# Mutating a minibinder against a TIGR02647 family protein

A tyrosine in a loop marks the binding site on the target, a TIGR02647 family protein. Near it lie a short strand, some hydrophobic side chains and a pair of acidic residues. The starting design, a 78-residue minibinder, laid its third strand along that target strand, with its second helix close by. All structures here were computed, and every effect on binding was judged from a predicted interface rather than measured.

Target sequence: MSYTPELVAELEILVLFPLDSTKEGLKVHQTAAPTAIAAAKRLHAKGLIDQPDGGYLTSLGRDAAEQAQTLLTILTTATTKEAA

Starting binder: SRVMRVARRVRRYRRRERLPVRVIDAVTVMVPGPGGMRPRFVFTLQQADGAVLDFFSDDVNDEAASERRLIRAAERLA

A model of the two together, with the target as the first chain:
């Protein structure tokens, strides 16, 4: 299993969602890059967001967004830890 | 009147130019909900790399609270 460019685009959208409120969300603007627009559609098809262009995170989408942010933090910290 | 609300909010957000992203539009729209049509704040944000997103909030009871959430969202996207 590897992070394809398509999966990376989906992760980049997931990490943008607000995680401290259930009443806030986001949508990819119609003028965004075609890759971001397509990634939002794939996230919706996977049941992670409630609209094809964004909306709210679903329960599964919130779990994915939290894990995506944690994973990115771990990967960047692990590189820094080697220098210590 | 929607155009006038957008113009007013853009001027207000320009005075907060220290936000890590730029707010380029702010409107209230009506969207379907469980009890019928309901208001939703929608804020259009531009990140430093030029990417454009609509941040929205359905907590519309207090305009000042919604503005504070917009500021927090803009800081989060920086």
């Amino acid at each position: 299993m590897s992070y394809t460019p398509e999966l990376v685009a989906e992760l980049e959208i997931l990490v943008l969602f607000p995680l401290d409120s259930t009443k806030e969300g986001l949508k990819v603007h119609q003028t965004a890059a075609p890759t971001a627009i397509a990634a939002a559609k794939r996230l919706h098809a996977k049941g992670l967001i409630d609209q094809p262009d964004g909306g709210y995170l679903t329960s599964l989408g919130r779990d994915a967004a939290e894990q995506a942010q944690t994973l990115l933090t771990i990967l960047t910290t692990a590189t820094t830890k080697e220098a210590a | 009147s929607r155009v006038m609300r957008v113009a007013r909010r853009v001027r207000r957000y320009r005075r907060r130019e220290r936000l890590p992203v730029r707010v380029i539009d702010a409107v209230t729209v009506m969207v379907p909900g469980p009890g019928g049509m309901r208001p939703r704040f929608v804020f259009t944000l531009q990140q430093a790399d030029g990417a454009v997103l609509d941040f929205f909030s359905d907590d519309v009871n207090d305009e000042a609270a919604s503005e504070r959430r917009l500021i927090r969202a803009a800081e989060r996207l920086a």

Mutant 1. Changing V to L at position 52, in the binder's third strand, left predicted binding about on par with the starting design. Both side chains rested against target H29. The leucine mutant added a backbone hydrogen bond to that histidine, with no evident benefit, and valine was kept.

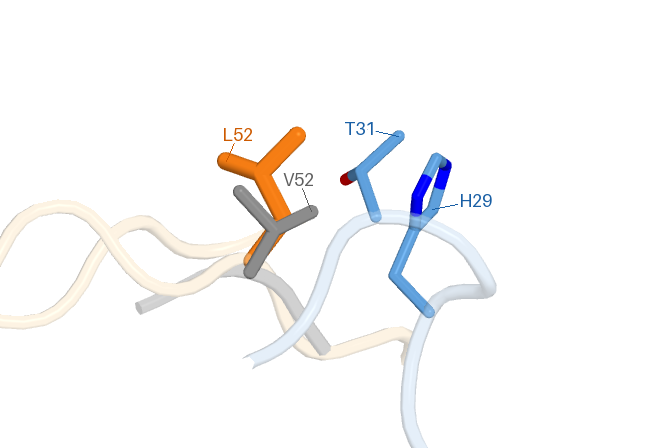
V to L at position 52 near target H29 and T31, with the old side chain in gray, the new one in orange and target residues in blue. The close-ups each come from a single predicted structure, whose polar contacts are dashed; the discussion ignores those that don't recur across predictions.

Mutant 2. The binder with V to I at position 6, A to S at position 51 and V to E at position 52 was predicted to outbind the starting design. On the third strand, S51 gained contact with target A32, while E52 hydrogen-bonded to target H29 through both backbone and side chain. Binder I6, in the first helix, had no stable target contact. Polar residues may suit this end of the strand, but no mutation could be credited alone. All three were carried forward.

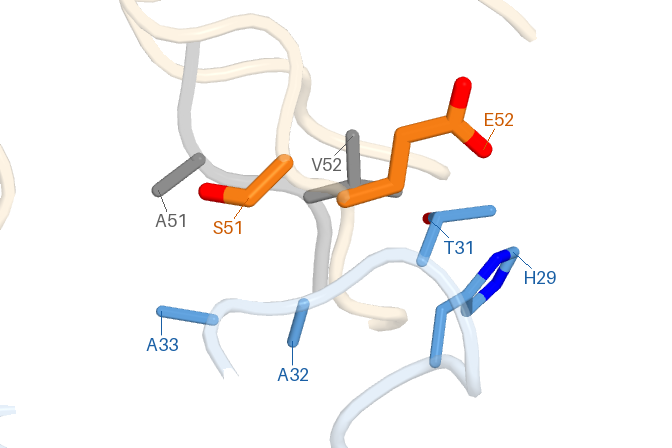
V to E at position 52 and A to S at position 51, with target H29, T31, A32 and A33.

Mutant 3. When L was changed to V at position 53, predicted affinity fell below that of the best design so far. This third-strand leucine had lain against target L26, and the mutant could not be placed reliably on the target. The shorter valine may not have reached that hydrophobic surface. Leucine stayed.

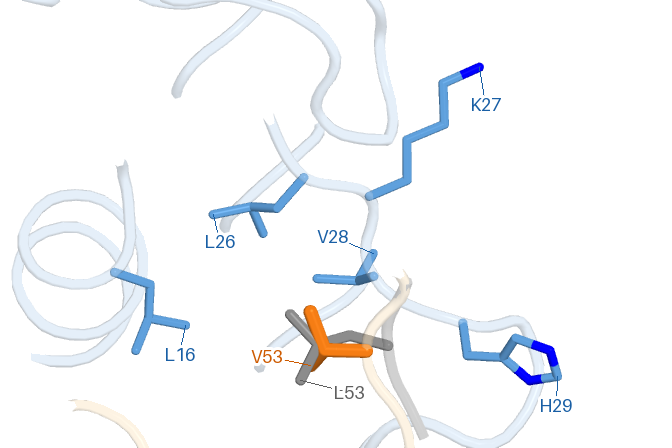
L to V at position 53, with target L16, L26 and V28.

Mutant 4. Once V to A at position 3 and E to K at position 17 were introduced, the design became a tighter binder in the model. Neither first-helix position touched the target consistently. Elsewhere, binder L53 shifted from target L26 to V28, and binder R72 gained hydrogen bonds to target Q69 and the V15 backbone. Binder R69 and R76 lost contact with target S21 and L16, respectively. The effect was presumably indirect, and both mutations were kept.

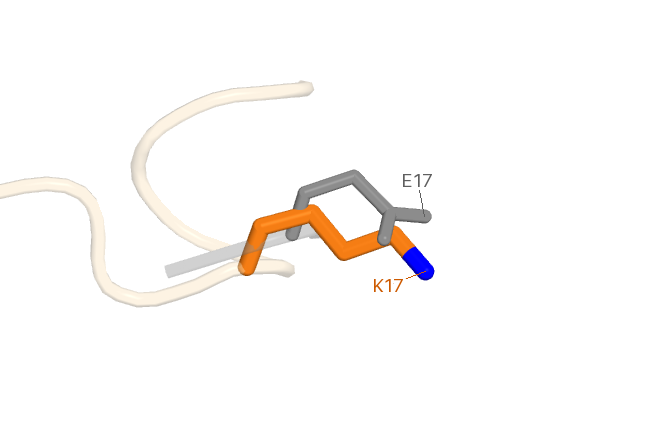
E to K at position 17, with no target residue close enough to draw.

Mutant 5. Changing V to E at position 29, in the first strand, made predicted binding weaker. Neither residue had a stable target contact, but binder D54 lost its hold on target H29, and binder D58 replaced D59 against target K23. The new charge may have disturbed the binder's own sheet. The mutation was dropped.

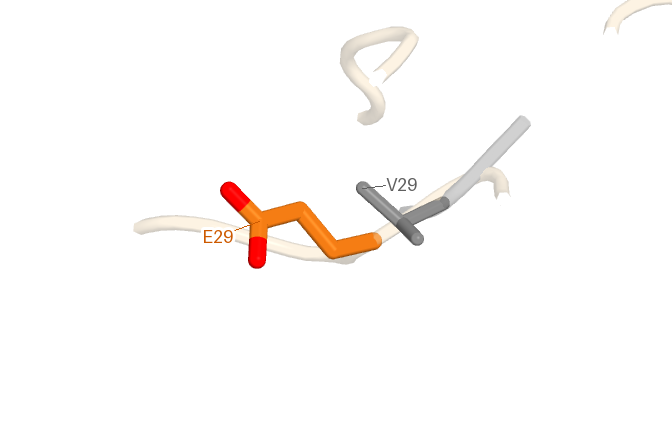
V to E at position 29, with no target residue in drawing range.

Mutant 6. Changing F to N at position 56 made the binder far inferior to the best design so far in predicted binding. This third-strand phenylalanine had touched target G25, L26, G55 and Y56 while its backbone bonded to G25. With asparagine, no dependable binding arrangement emerged. A small polar group probably could not replace a broad ring over the surface left open by the glycines, and F56 stayed.

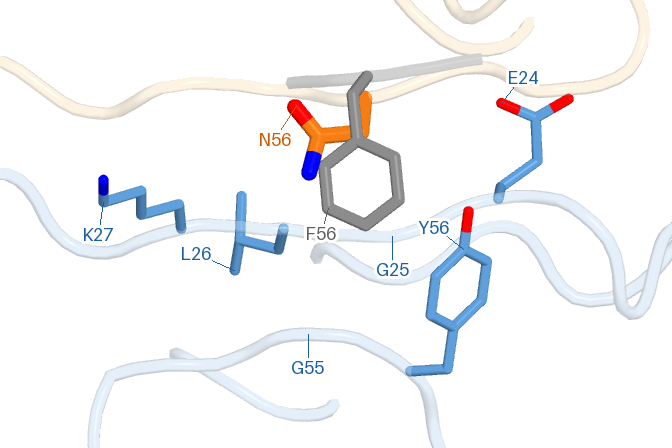
F to N at position 56, with target G25, L26, G55 and Y56.

Mutant 7. The binder with D to R at position 25 was predicted to outbind the best design so far. This reversed a charge on the first strand, but neither residue engaged the target steadily, so the contacts did not explain the gain. The arginine was carried forward.

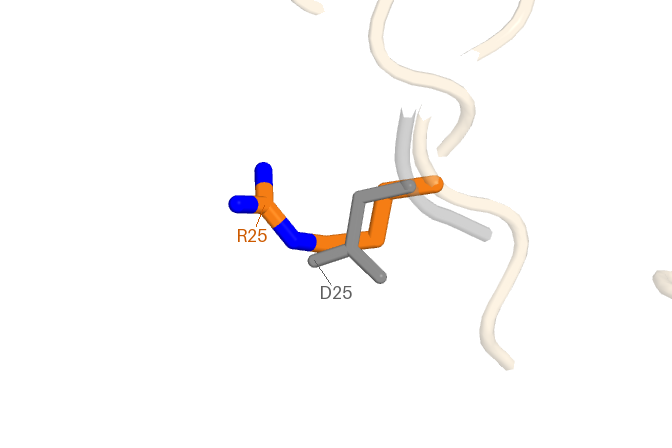
D to R at position 25, with no target residue near enough to show.

Mutant 8. When T was changed to E at position 28, computed affinity rose. This first-strand position also lacked a lasting target contact before and after, leaving the cause unclear. The glutamate joined the best design so far.

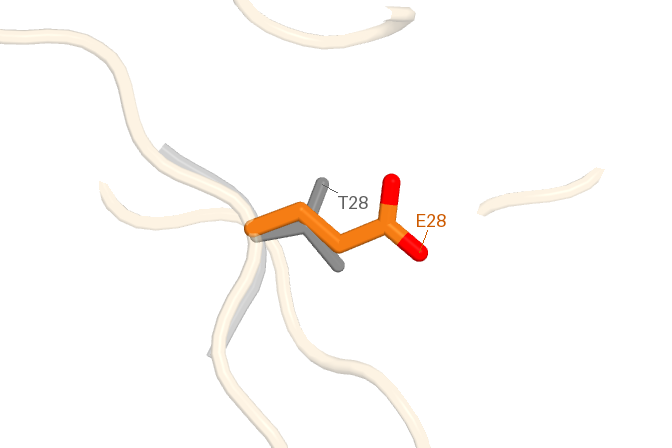
T to E at position 28, with no target residue close enough to draw.

Mutant 9. Once E to K at position 52 and F to D at position 56 were introduced, the design became a far weaker binder in the model. K52 preserved the contacts with target H29. D56 still touched and bonded to target G25, but lost the ring's contacts with L26, K27, G55 and Y56. Together with mutant 6, this suggested that the missing ring was the main cause, although a cost from the lysine could not be excluded. Neither mutation was kept.

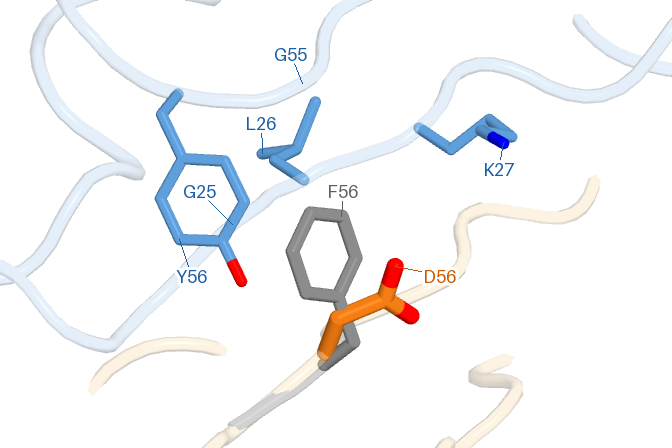
F to D at position 56, with target G25, L26, K27, G55 and Y56.

Mutant 10. Changing L to E at position 53 and D to S at position 58 made predicted binding far weaker. Binder L53 had touched target V28, while D58, in the loop after the third strand, had hydrogen-bonded to target Y56 and the K23 backbone. The mutant's placement was uncertain. A charge on a hydrophobic surface, the loss of the aspartate's bonding, or both could have been responsible. Both mutations were discarded.

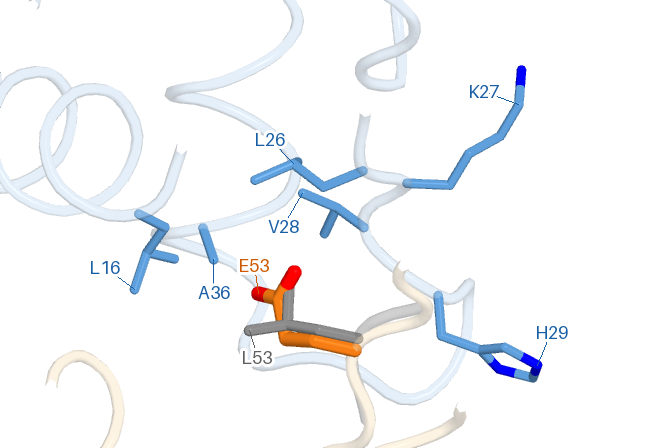
L to E at position 53, overlaid on the earlier design's pose, with target L16, L26, V28 and A36.

Mutant 11. Changing R to N at position 69, in the second helix, left the binder inferior to the best design so far in modelled binding. Arginine had formed salt bridges with target D20 and E24. Asparagine still touched target P18 and hydrogen-bonded to E24, but was shorter and uncharged. A new salt bridge from binder R68 to target D20 apparently did not compensate, and R69 stayed.

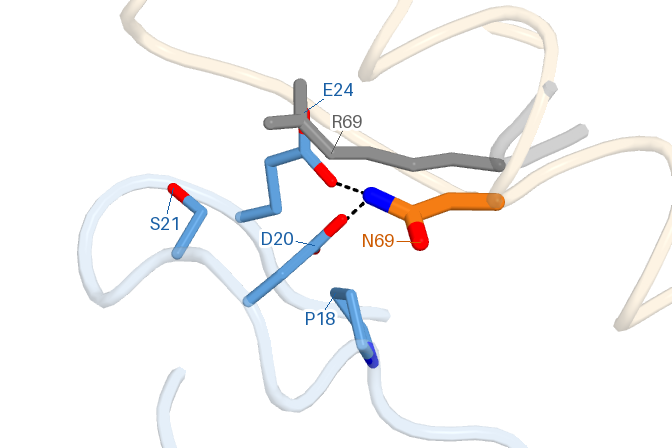
R to N at position 69, with target P18, D20, S21 and E24.

Mutant 12. The binder with E to A at position 52 was predicted to roughly match the best design so far. Alanine kept both the backbone hydrogen bond and the contact with target H29. As with mutant 1, the identity of this side chain seemed to matter little. E52 remained.

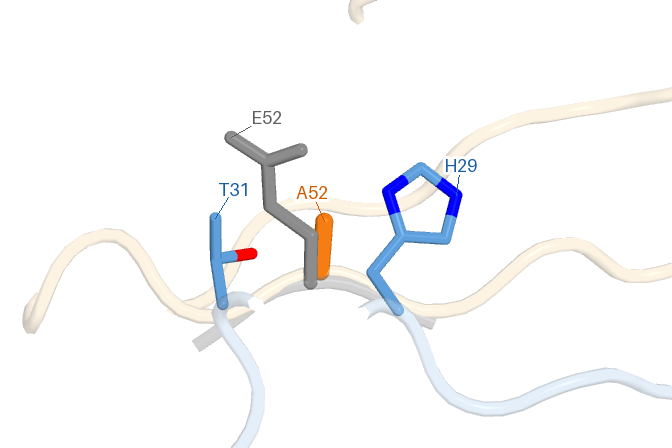
E to A at position 52, with target H29 and T31.

Mutant 13. When F was changed to Y at position 55, in the third strand, predicted affinity fell. Phenylalanine had lain against target L16 and L26, whereas tyrosine met P18, E24 and L26. Binder L53 also lost target V28, while binder S57 gained contact with target E24. The added hydroxyl may have drawn the ring toward more polar surroundings. Phenylalanine was retained.

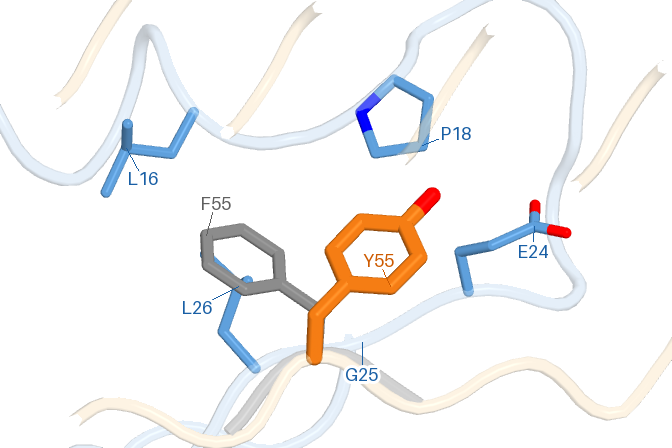
F to Y at position 55, with target L16, P18, E24 and L26.

Mutant 14. Once R to H at position 69 was introduced, the design became a weaker binder by prediction. Histidine still touched target P18 and E24 and added a hydrogen bond to the G25 backbone, but this position's salt bridges vanished. Binder R68 again paired with target D20, and binder E52 lost its backbone bond to target H29. Reduced reach and charge may both have mattered, and arginine was kept.

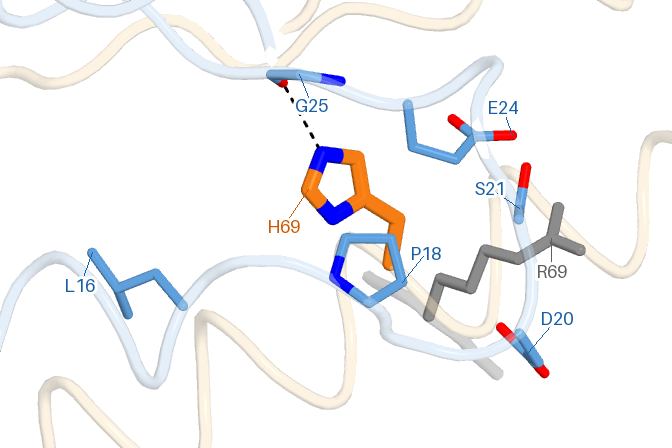
R to H at position 69, with target P18, D20, E24 and G25.

Mutant 15. Changing S to T at position 66, in the second helix, made predicted binding far stronger. Neither residue had a stable target contact. However, binder L53 gained target L26, binder D54 gained contact with target K27, and binder F55 moved from target L16 to P18. The extra methyl group may have adjusted packing within the binder and so reseated its third strand. Threonine was carried forward.

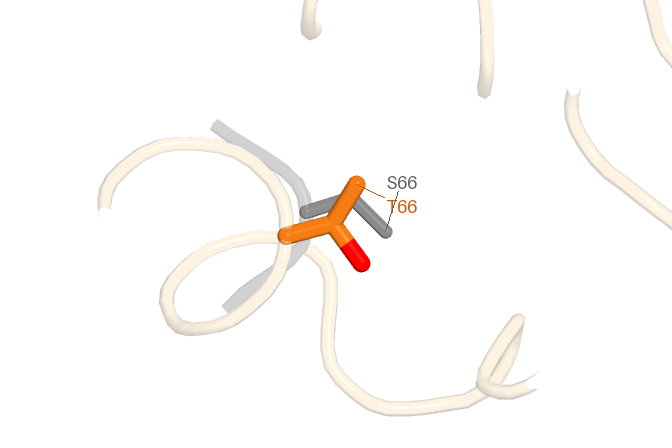
S to T at position 66, with no target residue in drawing range.

Mutant 16. Changing D to S at position 54, R to Y at position 69 and L to Y at position 77 left predicted binding about level with the best design so far. S54 kept the hydrogen bonds to target K27 and H29 but no longer packed against them. Y69 lacked the salt bridges, yet touched target P18 and E24 and bonded to the G25 backbone. Y77, in the second helix, met target L16 as leucine had, while binder E52 shifted its backbone bond to target T31. The large ring at position 69 may have substituted for arginine, or the other mutations may have offset a loss. None was kept.

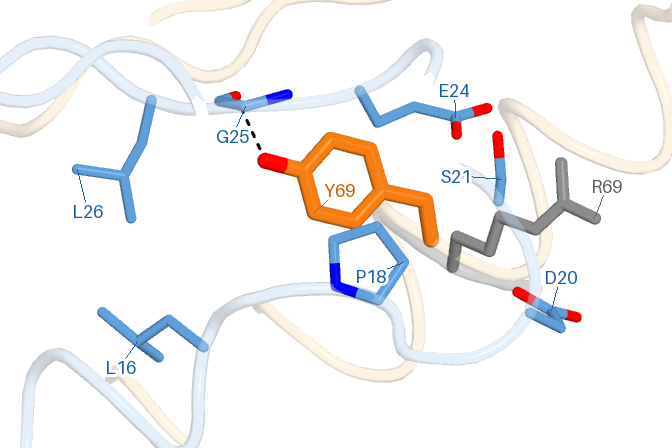
R to Y at position 69, with target P18, D20, E24 and G25.

The best design overall was mutant 15, predicted to bind far better than the start. Its accumulated mutations gave it A3, I6, K17, R25, E28, S51, E52 and T66.

Final binder: SRAMRIARRVRRYRRRKRLPVRVIRAVEVMVPGPGGMRPRFVFTLQQADGSELDFFSDDVNDEAATERRLIRAAERLA

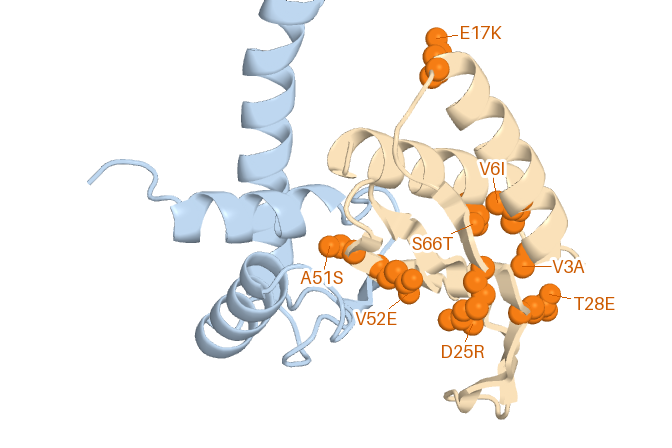
The whole final complex, with the target in pale blue, the binder in pale orange and the side chains that differ from the start as orange spheres.

For this target, the predictions favored a binder whose backbone at positions 52, 54, 56 and 58 paired with target H29, K27, G25 and K23. Along that stretch they favored leucine at 53 against target L26 and V28, phenylalanine over tyrosine at 55, and phenylalanine at 56 across target G25, L26, G55 and Y56. Binder D58 also bonded to that target tyrosine, though its value was never isolated, and position 52 accepted varied side chains. At binder position 69, facing target D20 and E24, arginine did better than asparagine or histidine, while tyrosine was tolerated in the combination tried. Away from direct contact, the predictions favored binder R25, E28 and especially T66. They disfavored glutamate at 29, shortening the leucine at 53 and, most sharply among the single mutations, giving up the ring at 56 for a small polar side chain.